# Reshaping a minibinder interface with pyridoxal reductase PLR1

The target was chloroplastic pyridoxal reductase (PLR1) from Arabidopsis thaliana: CSNNTSNITTFKPLKLPLFWPWQKVKMGPLSVSPMGFGTWAWGNQLLWGYQTSMDDQLQQAFELALENGINLFDTADSYGTGRLNGQSERLLGKFIKESQGLKGKQNEVVVATKFAAYPWRLTSGQFVNACRASLDRLQIDQLGIGQLHWSTASYAPLQELVLWDGLVQMYEKGLVRAVGVSNYGPQQLVKIHDYLKTRGVPLCSAQVQFSLLSMGKEQLEIKSICDELGIRLISYSPLGLGMLTGKYSSSKLPTGPRSLLFRQILPGLEPLLLALSEIAKKRGKTMPQVAINWCICKGTVPIPGIKSVRHVEDNLGALGWKLTNDEQLQLEYAAKESPKSMIQNIFQTR

The starting design was a 93-residue minibinder: MKIRVEIRVESDDPEVLRYIALLIKWLVEEISKKYGVKVEVEIEERDGELRIRVEIEGDNPEALEKALEELEFRILYLALELGAEVEIRIERE

Co-folded model of the target and the binder:
């Protein structure tokens, strides 16, 4: 106990876990690092400029993450454009297989993938086969987490029940260690939790857009439900597609389609970006490190993208320390003053 | 007042293109209801490409701009989730 913090004894409190990678957090039956990495840029040519000439650097970035204790890597069967369909999973599988640090220990990596709710996936067997195809591309025998990528409740509610049965079968057949969902809103999250619970399948994770640019009423309600039901929230886009990095301004936009979003949102972000910059300077950190640390402070597991060795080096600096409660409140207040925030994915339900 | 949006989507899989077209039709109907604007959609498929022309029309300029902003946000995230290549062009009248 540290009741002495209210007394006048000169006492240096201290050392509690500060989000070091070896201080794993529970995600159902799994133990994962406090931060993971996403592979959505792997094979995305238009939004992220992927070229196969980048593969060696991506592999080096993957190894750096592993060496520093990261064990959670998130992908999806829909990642990769055009001829590169499925490329994200293939690259992750290749890097796991070729890793010297994982030789004989490949099952220590928690691979999370997502299965698209395509309209041609109309039976639970077809959904199970999507999982088998992902395992084949990844060259592994079992996923850490198999996730339904989005809900079909808004337009095909009968399909959704079939997909939920597919998740049950994946778990029962041992194809996944745990199941999760992505882009589920508060009402649908409770429904799938209850459905899976009656069938003996724990829902271990829910993945949504969550960041200082995506923390509105609905996202906070999802977080609250996750806390009540024992579901770990995974935060995607923790840096707002780069808006929280400090790299861009109204006069210095990214190239490509992200410029549309940046033009709409950046002009109103000045209070938040100043707060991030001030805290980063005070703590000797970067703005991305502060933004990611905030997500961890909220009890989520963020999954920033792997794009280069340098980006992974910077993102790893989000670990090993903790924003004070006052710093968290400062950021949240500045975020609420921003006139615009990220709009949610088309697939996120109520 | 009218805003015209041209969206180009590419994929090697014609079933993915058809699904994206259905999702965009659904999206524009939701935006029409939400902002009280008229929306017309034309879709052409040619050789692994969709060309989608959306016209958004209404009397309230603020509603038209909010409808456009939501359309742009949701299309870009749709492309991200489905691994589709997407290009958007906007013309205001």
């Amino acid at each position: 106990c540290s009741n002495n913090t209210s007394n006048i004894t000169t006492f240096k409190p201290l050392k509690l876990p500060l989000f070091w990678p070896w201080q794993k957090v529970k995600m159902g039956p799994l133990s994962v690092s406090p931060m993971g990495f996403g592979t959505w840029a792997w094979g995305n040519q238009l939004l992220w400029g992927y070229q196969t000439s980048m593969d060696d650097q991506l592999q080096q970035a993957f190894e750096l993450a592993l060496e520093n204790g990261i064990n959670l890597f998130d992908t999806a069967d829909s990642y990769g454009t055009g001829r590169l369909n499925g490329q994200s999973e293939r690259l992750l599988g290749k890097f796991i297989k070729e890793s010297q640090g994982l030789k004989g220990k490949q099952n220590e990596v928690v691979v999370a993938t997502k299965f698209a709710a395509y309209p041609w996936r109309l039976t639970s067997g077809q959904f199970v086969n999507a999982c088998r195809a992902s395992l084949d591309r990844l060259q592994i025998d079992q996923l850490g987490i198999g996730q339904l990528h989005w809900s079909t409740a808004s337009y095909a509610p009968l399909q959704e029940l079939v997909l939920w049965d597919g998740l049950v079968q994946m778990y029962e057949k041992g194809l996944v260690r745990a199941v999760g969902v992505s882009n589920y809103g508060p009402q649908q999250l409770v429904k799938i939790h209850d459905y899976l619970k009656t069938r003996g399948v724990p829902l271990c994770s829910a993945q949504v857009q969550f960041s200082l640019l995506s923390m509105g009423k609905e996202q906070l309600e999802i977080k609250s439900i996750c806390d009540e039901l024992g579901i770990r929230l995974i935060s995607y886009s923790p840096l707002g597609l780069g808006m929280l990095t400090g790299k861009y301004s109204s006069s210095k936009l990214p190239t490509g389609p992200r410029s549309l979003l940046f033009r709409q949102i950046l002009p109103g972000l000045e209070p938040l970006l100043l707060a991030l910059s001030e805290i980063a300077k005070k703590r000797g950190k970067t703005m991305p490190q502060v933004a990611i640390n905030w997500c961890i402070c909220k009890g989520t597991v963020p999954i920033p993208g792997i794009k280069s060795v340098r980006h992974v080096e910077d993102n790893l600096g989000a670990l090993g320390w903790k924003l004070t409660n006052d710093e968290q409140l400062q950021l949240e207040y500045a975020a609420k003053e921003s006139p615009k925030s990220m709009i949610q994915n088309i697939f996120q339900t109520r | 007042m009218k805003i015209r949006v041209e969206i180009r989507v590419e994929s090697d899989d014609p079933e993915v293109l058809r699904y994206i077209a259905l999702l965009i039709k659904w999206l524009v109907e939701e935006i029409s209801k939400k902002y009280g604007v008229k929306v017309e959609v034309e879709i052409e498929e040619r050789d692994g490409e969709l060309r989608i022309r959306v016209e958004i029309e209404g009397d309230n300029p603020e509603a038209l701009e909010k409808a456009l902003e939501e359309l742009e946000f949701r299309i870009l995230y749709l492309a991200l989730e489905l691994g589709a290549e997407v290009e958007i062009r906007i013309e205001r009248e």

All structures and binding outcomes here were predicted by computer, not measured.

## The binding site

The site consisted mostly of target loops, bordered by a helix bearing P257, L260, L261, Q264 and I265. The binder's second helix made most of the contacts. Its F73 and L76 lay against that target helix, its Y77 hydrogen-bonded to target Q209 and S237, and its E81 to target H149, N183 and N345. From the binder's first helix, Y19 nestled among target Y118, P119, W150 and Y155.

Each variant was made by replacing binder residues in the template, the best design up to that point.

## Along the target helix

The first variant combined R18Y, L76W and A84V, and predicted binding was essentially unchanged. The tryptophan kept leucine's contact with target P257 but exchanged target L261 for L46. Binder V84 only grazed the target, and position 18 made no lasting contact in either form. Elsewhere, new hydrogen bonds formed while the salt bridge from binder E69 to target K340 disappeared, so gains and losses may have cancelled. The starting design remained the template.

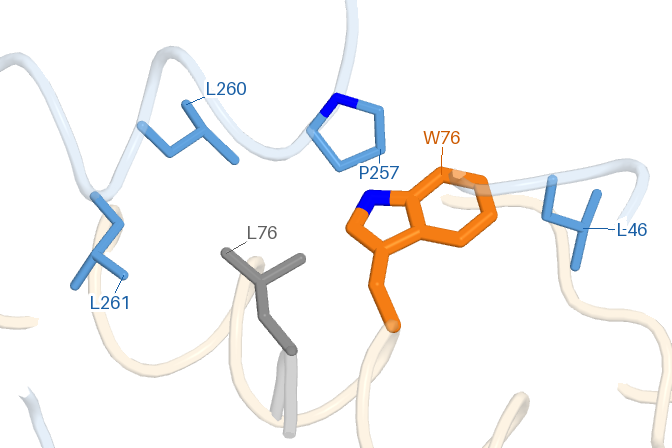
L76W, with the old side chain in gray, the new one in orange, and target L46, P257, L260 and L261 in blue. Each close-up shows one of several predicted models, with close polar atoms joined by dashes; the text goes by what most predictions agree on, which may be fewer bonds.

With E72L and R89E, the binder was predicted to bind far more tightly. Glutamate 72, in the second helix, had hydrogen-bonded to target Q264, whereas leucine rested on target L260. Binder E65 now supplied a hydrogen bond to that glutamine, and binder Y77 gained contact with target W40. Because position 89, in the fourth strand, had no stable partner, covering a hydrophobic patch with leucine was the likelier cause, although the replacements were not separated. This variant became the template.

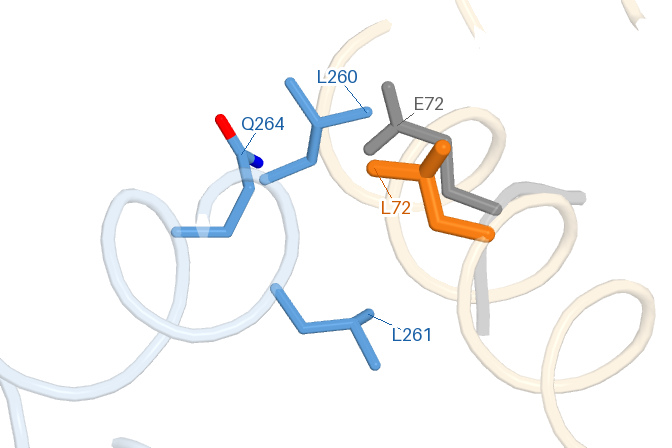
E72L beside target L260, L261 and Q264.

## Between the target helix and the C-terminal loop

The next variant carried L23I, L76M and the reversion E89R, and the predicted effect was strongly negative. In the first helix, isoleucine 23 touched target F347 as leucine had, but binder Y19 no longer packed against target W150. Binder L76 had lain between target L47 and L261 in the template, while methionine reached target L47 and P257. Binder R89 found no steady partner. A β-branched isoleucine may have disturbed the first helix, but its share of the loss was uncertain. The template was kept.

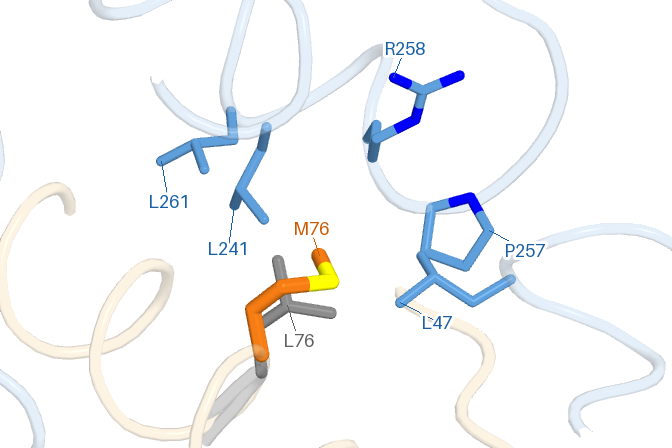
L76M among target L47, L241, P257, R258 and L261.

Combining E69M with L76M and E89R also greatly reduced predicted binding. Methionine 69 still lay against target Q264 and I265, but it could not reproduce glutamate's salt bridge with target K340. Binder E65 and R92 also lost their hydrogen bonds to target Q264, while binder M76 contacted target P257 and L261. Weakening this polar network plausibly contributed, and the variant was set aside.

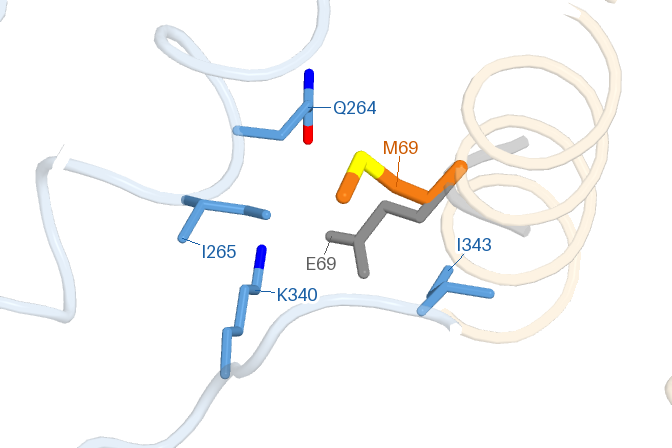
E69M with target Q264, I265, K340 and I343.

A variant with F73Y, L76M and E89R was predicted to bind more weakly than the template. Binder F73 had occupied a hydrophobic patch formed by target L261, I265, M342 and I343. Tyrosine gave up target I265 and hydrogen-bonded to target Q209 and the I343 backbone, while binder M76 lay against target L47, P257 and R258. A hydroxyl must shed water to enter an interface, and the new bonds may not have repaid that cost. The template did not change.

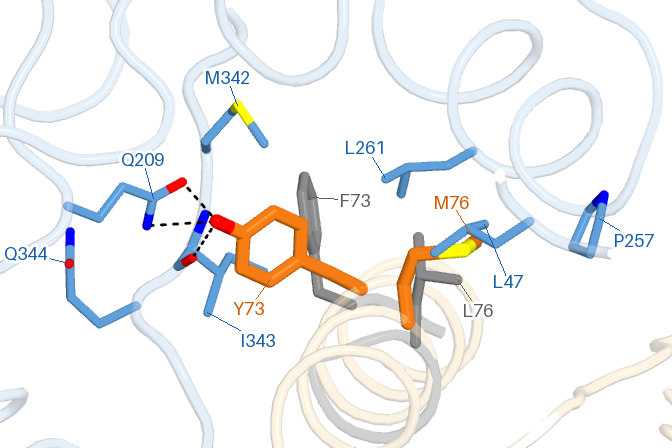
F73Y and L76M with target L47, Q209, P257, L261, M342, I343 and Q344.

S11T, again with L76M and E89R, was expected to hurt slightly. Neither serine nor threonine at this binder loop position engaged the target steadily. Methionine 76 retained target L47 and L261 and added P257. These contacts did not explain the small decline, and the variant was not adopted.

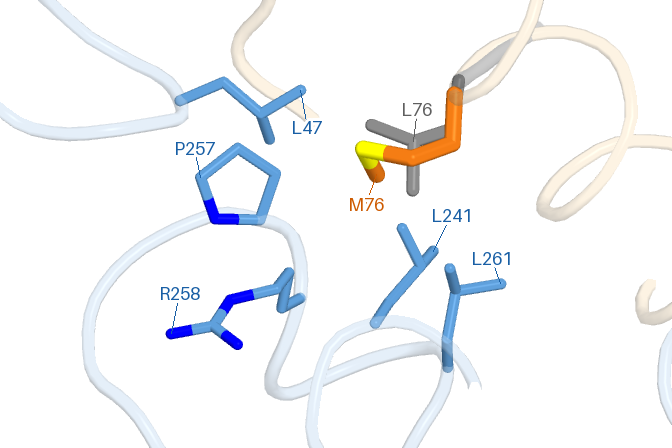
L76M surrounded by target L47, L241, P257, R258 and L261.

When K66A accompanied L76M and E89R, predicted binding was reduced. Position 66, in the binder's second helix, had no persistent target contact before or after, and binder M76 had the same partners as in the preceding variant. The contacts again offered no explanation, and the template stayed in place.

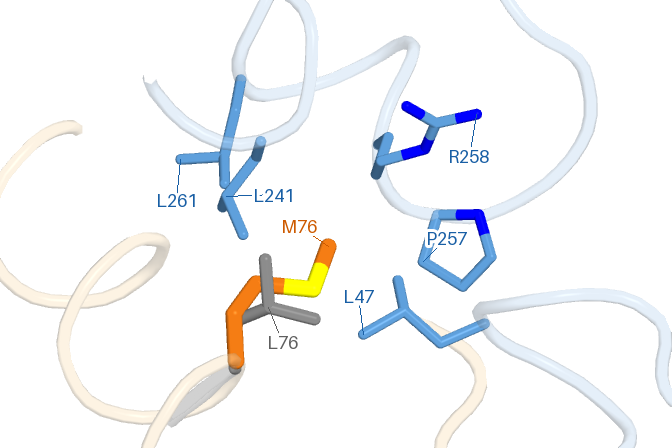
L76M near target L47, P257 and L261.

For E70M with L76M and E89R, the predicted effect was slightly positive. Both glutamate and methionine at position 70 leaned on target I343, but methionine offered that hydrophobic side chain a nonpolar neighbor. Binder M76 again touched target L47, P257 and L261, and binder R74 lost a hydrogen bond to the target N345 backbone. Since the other variants sharing L76M and E89R had all fallen short, E70M was probably the useful part, though the shared pair was never tested alone. All three replacements entered the template.

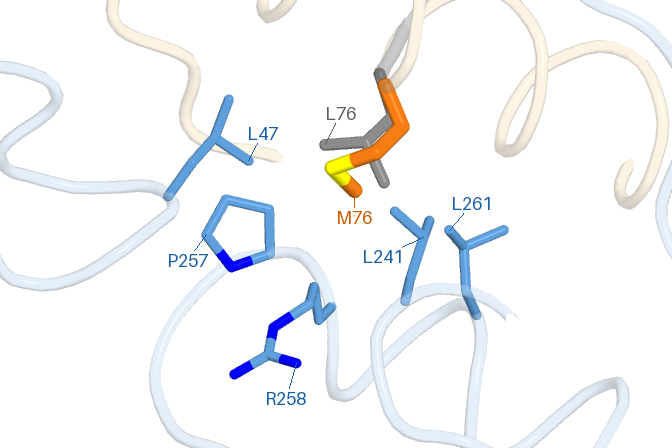
L76M and the neighboring target residues L47, L241, P257, R258 and L261.

## Target I343 and the aromatic surfaces

The reversion M70E was next paired with L82F, and the variant was predicted to bind far more weakly. In the template, binder M70 had met target I343, and binder L82, at the end of the second helix, had fitted against target Y118 and W150. The variant could not be placed reliably on the target, so its contacts were unknown. The larger, rigid phenyl ring may have crowded those aromatic residues, but the reversion could also have contributed. Neither replacement was retained.

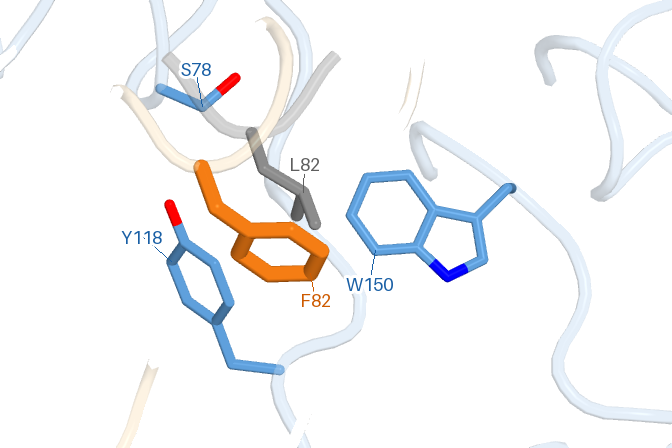
L82F with target S78, Y118 and W150.

R18E together with M70E had a negative predicted effect. Position 18, in the first helix, still lacked a steady contact, and glutamate 70 still touched target I343. Binder R74 regained its bond to the target N345 backbone, while binder V86 lost target L47. The result fitted a preference for methionine at position 70, although the charge reversal at position 18 could have mattered too. The template was unaltered.

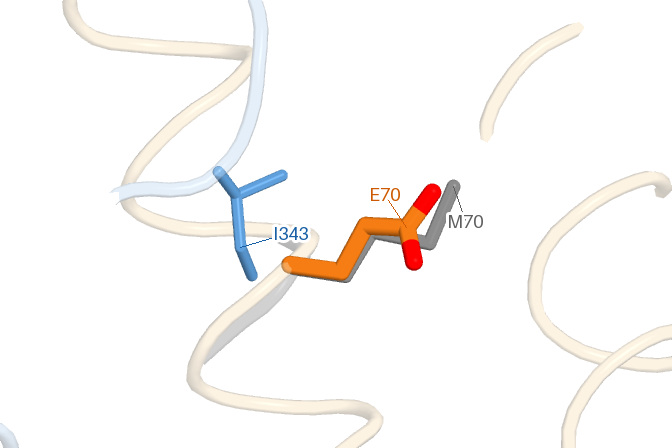
M70E against target I343.

The combination of M70E and Y77W was also expected to hurt. Binder Y77 had packed among target W40, Q209, Y236, L241, M342 and N345, hydrogen-bonding to target Q209 and S237. Tryptophan bonded to the target I343 backbone instead and lost target W40, L241 and M342. The larger ring apparently fitted this pocket less well, and the variant was dropped.

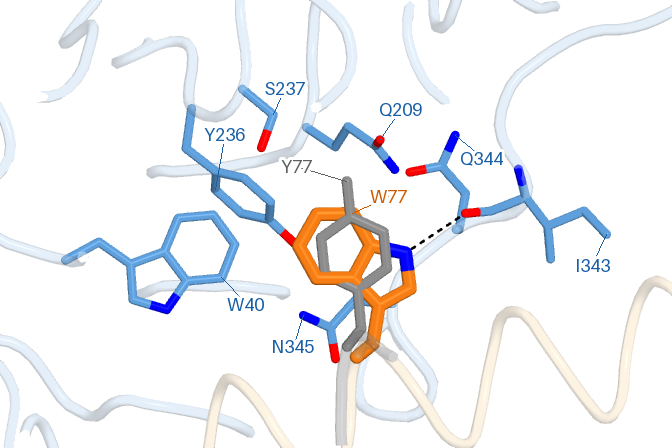
Y77W among target W40, Q209, Y236, S237, I343, Q344 and N345.

With M70E and Y77F, predicted binding was likewise reduced. Lacking the hydroxyl, phenylalanine made no hydrogen bonds to target Q209 or S237, and it also lost target W40, Y236 and L241. Tyrosine thus seemed to offer both the size and the polar tip that the pocket accepted. However, both variants at position 77 included M70E, so neither isolated the cost of changing the ring. The template kept M70 and Y77.

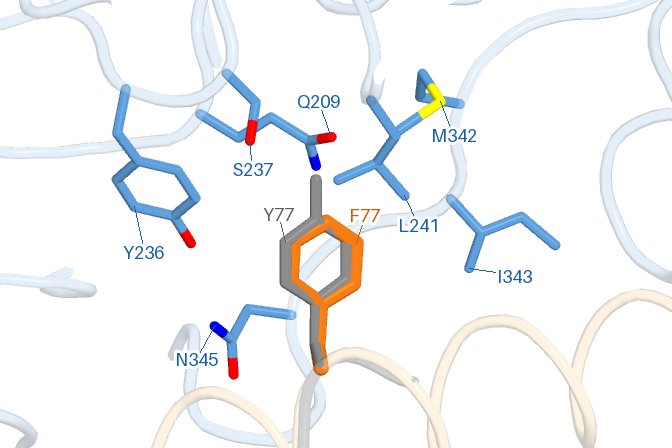
Y77F among target Q209, Y236, S237, L241, M342, I343 and N345.

## The loop rim and the polar pocket

A variant bearing E15R, A84S and E85D showed slightly improved predicted binding. Arginine 15, in the first helix, lay on target W120 as glutamate had, and serine 84, in a loop, only brushed target T81. In the fourth strand, the shorter aspartate 85 kept hydrogen bonds to target T81 and the L46 backbone but released target Q45. Binder W26 gained target S154, while binder V86 lost target L47. Arginine can interact favorably with a tryptophan ring, but the contacts did not single out a cause. All three replacements were carried forward.

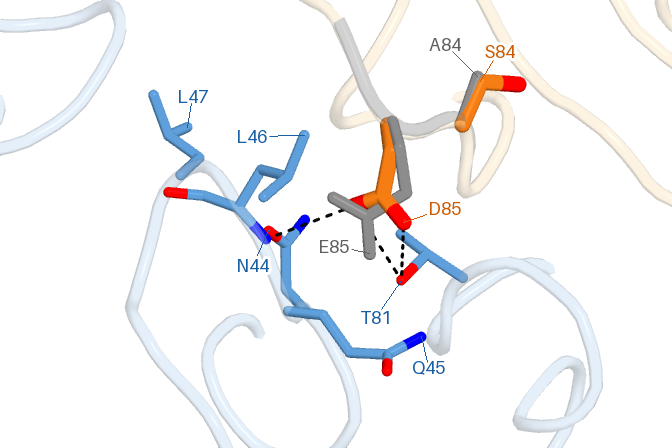
E85D and A84S beside target N44, Q45, L46, L47 and T81.

The predicted effect of E69W with E81S was strongly negative. Serine 81 preserved the backbone hydrogen bond to target S78 but lost glutamate's bonds to target H149, N183 and N345, presumably because it was too short. Tryptophan 69 spread over target L260, L261, R263 and Q264, hydrogen-bonding to the last, but gave up the salt bridge with target K340. Farther away, binder D12 and Y19 lost hydrogen bonds to the target R83 backbone and W150, respectively. Losing either glutamate could have been responsible, and the variant was discarded.

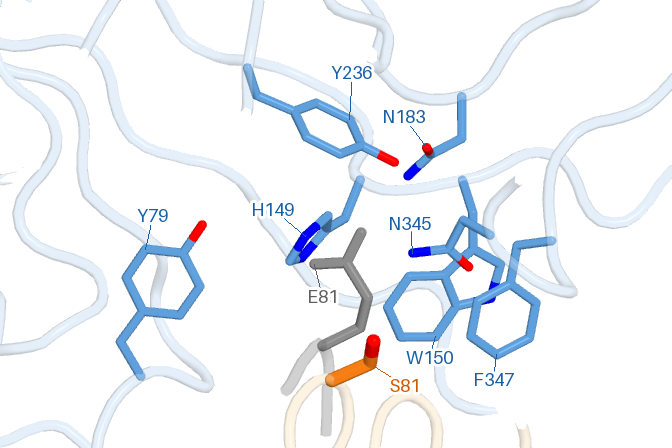
E81S with target Y79, H149, W150, N183, Y236, N345 and F347.

## The whole interface

The best design carried E15R, E70M, E72L, L76M, A84S and E85D, and was predicted to bind far more tightly than the starting design, in a confidently modelled complex.

Its sequence was: MKIRVEIRVESDDPRVLRYIALLIKWLVEEISKKYGVKVEVEIEERDGELRIRVEIEGDNPEALEKALEMLLFRIMYLALELGSDVEIRIERE

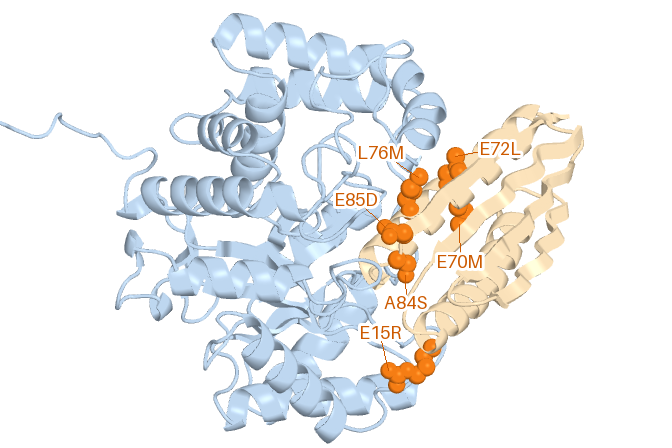
The final complex, with the target in pale blue, the binder in pale orange and side chains that differ from the start as orange spheres.

The predictions favored a binder helix that combined nonpolar packing with well-placed polar groups. Binder L72, F73 and M76 covered the target helix around L261, while binder M70 met target I343. Nonpolar side chains at positions 72 and 70 were the likeliest sources of improvement, whereas methionine at 76 had no demonstrated advantage over leucine. The favored polar anchors were tyrosine at 77 for target Q209 and S237, glutamate at 81 for target H149, N183 and N345, and glutamate at 69 for target K340. Binder Y19 and L82 engaged target Y118 and W150, and either acidic residue at position 85 could bond to target T81.

The predictions disfavored variants that removed the carboxylate at binder position 69 or 81, exchanged Y77 for another aromatic residue, added a hydroxyl at 73, placed isoleucine at 23 or enlarged L82 to phenylalanine. Each of these replacements came with others, so the cautions remained inferences about individual positions.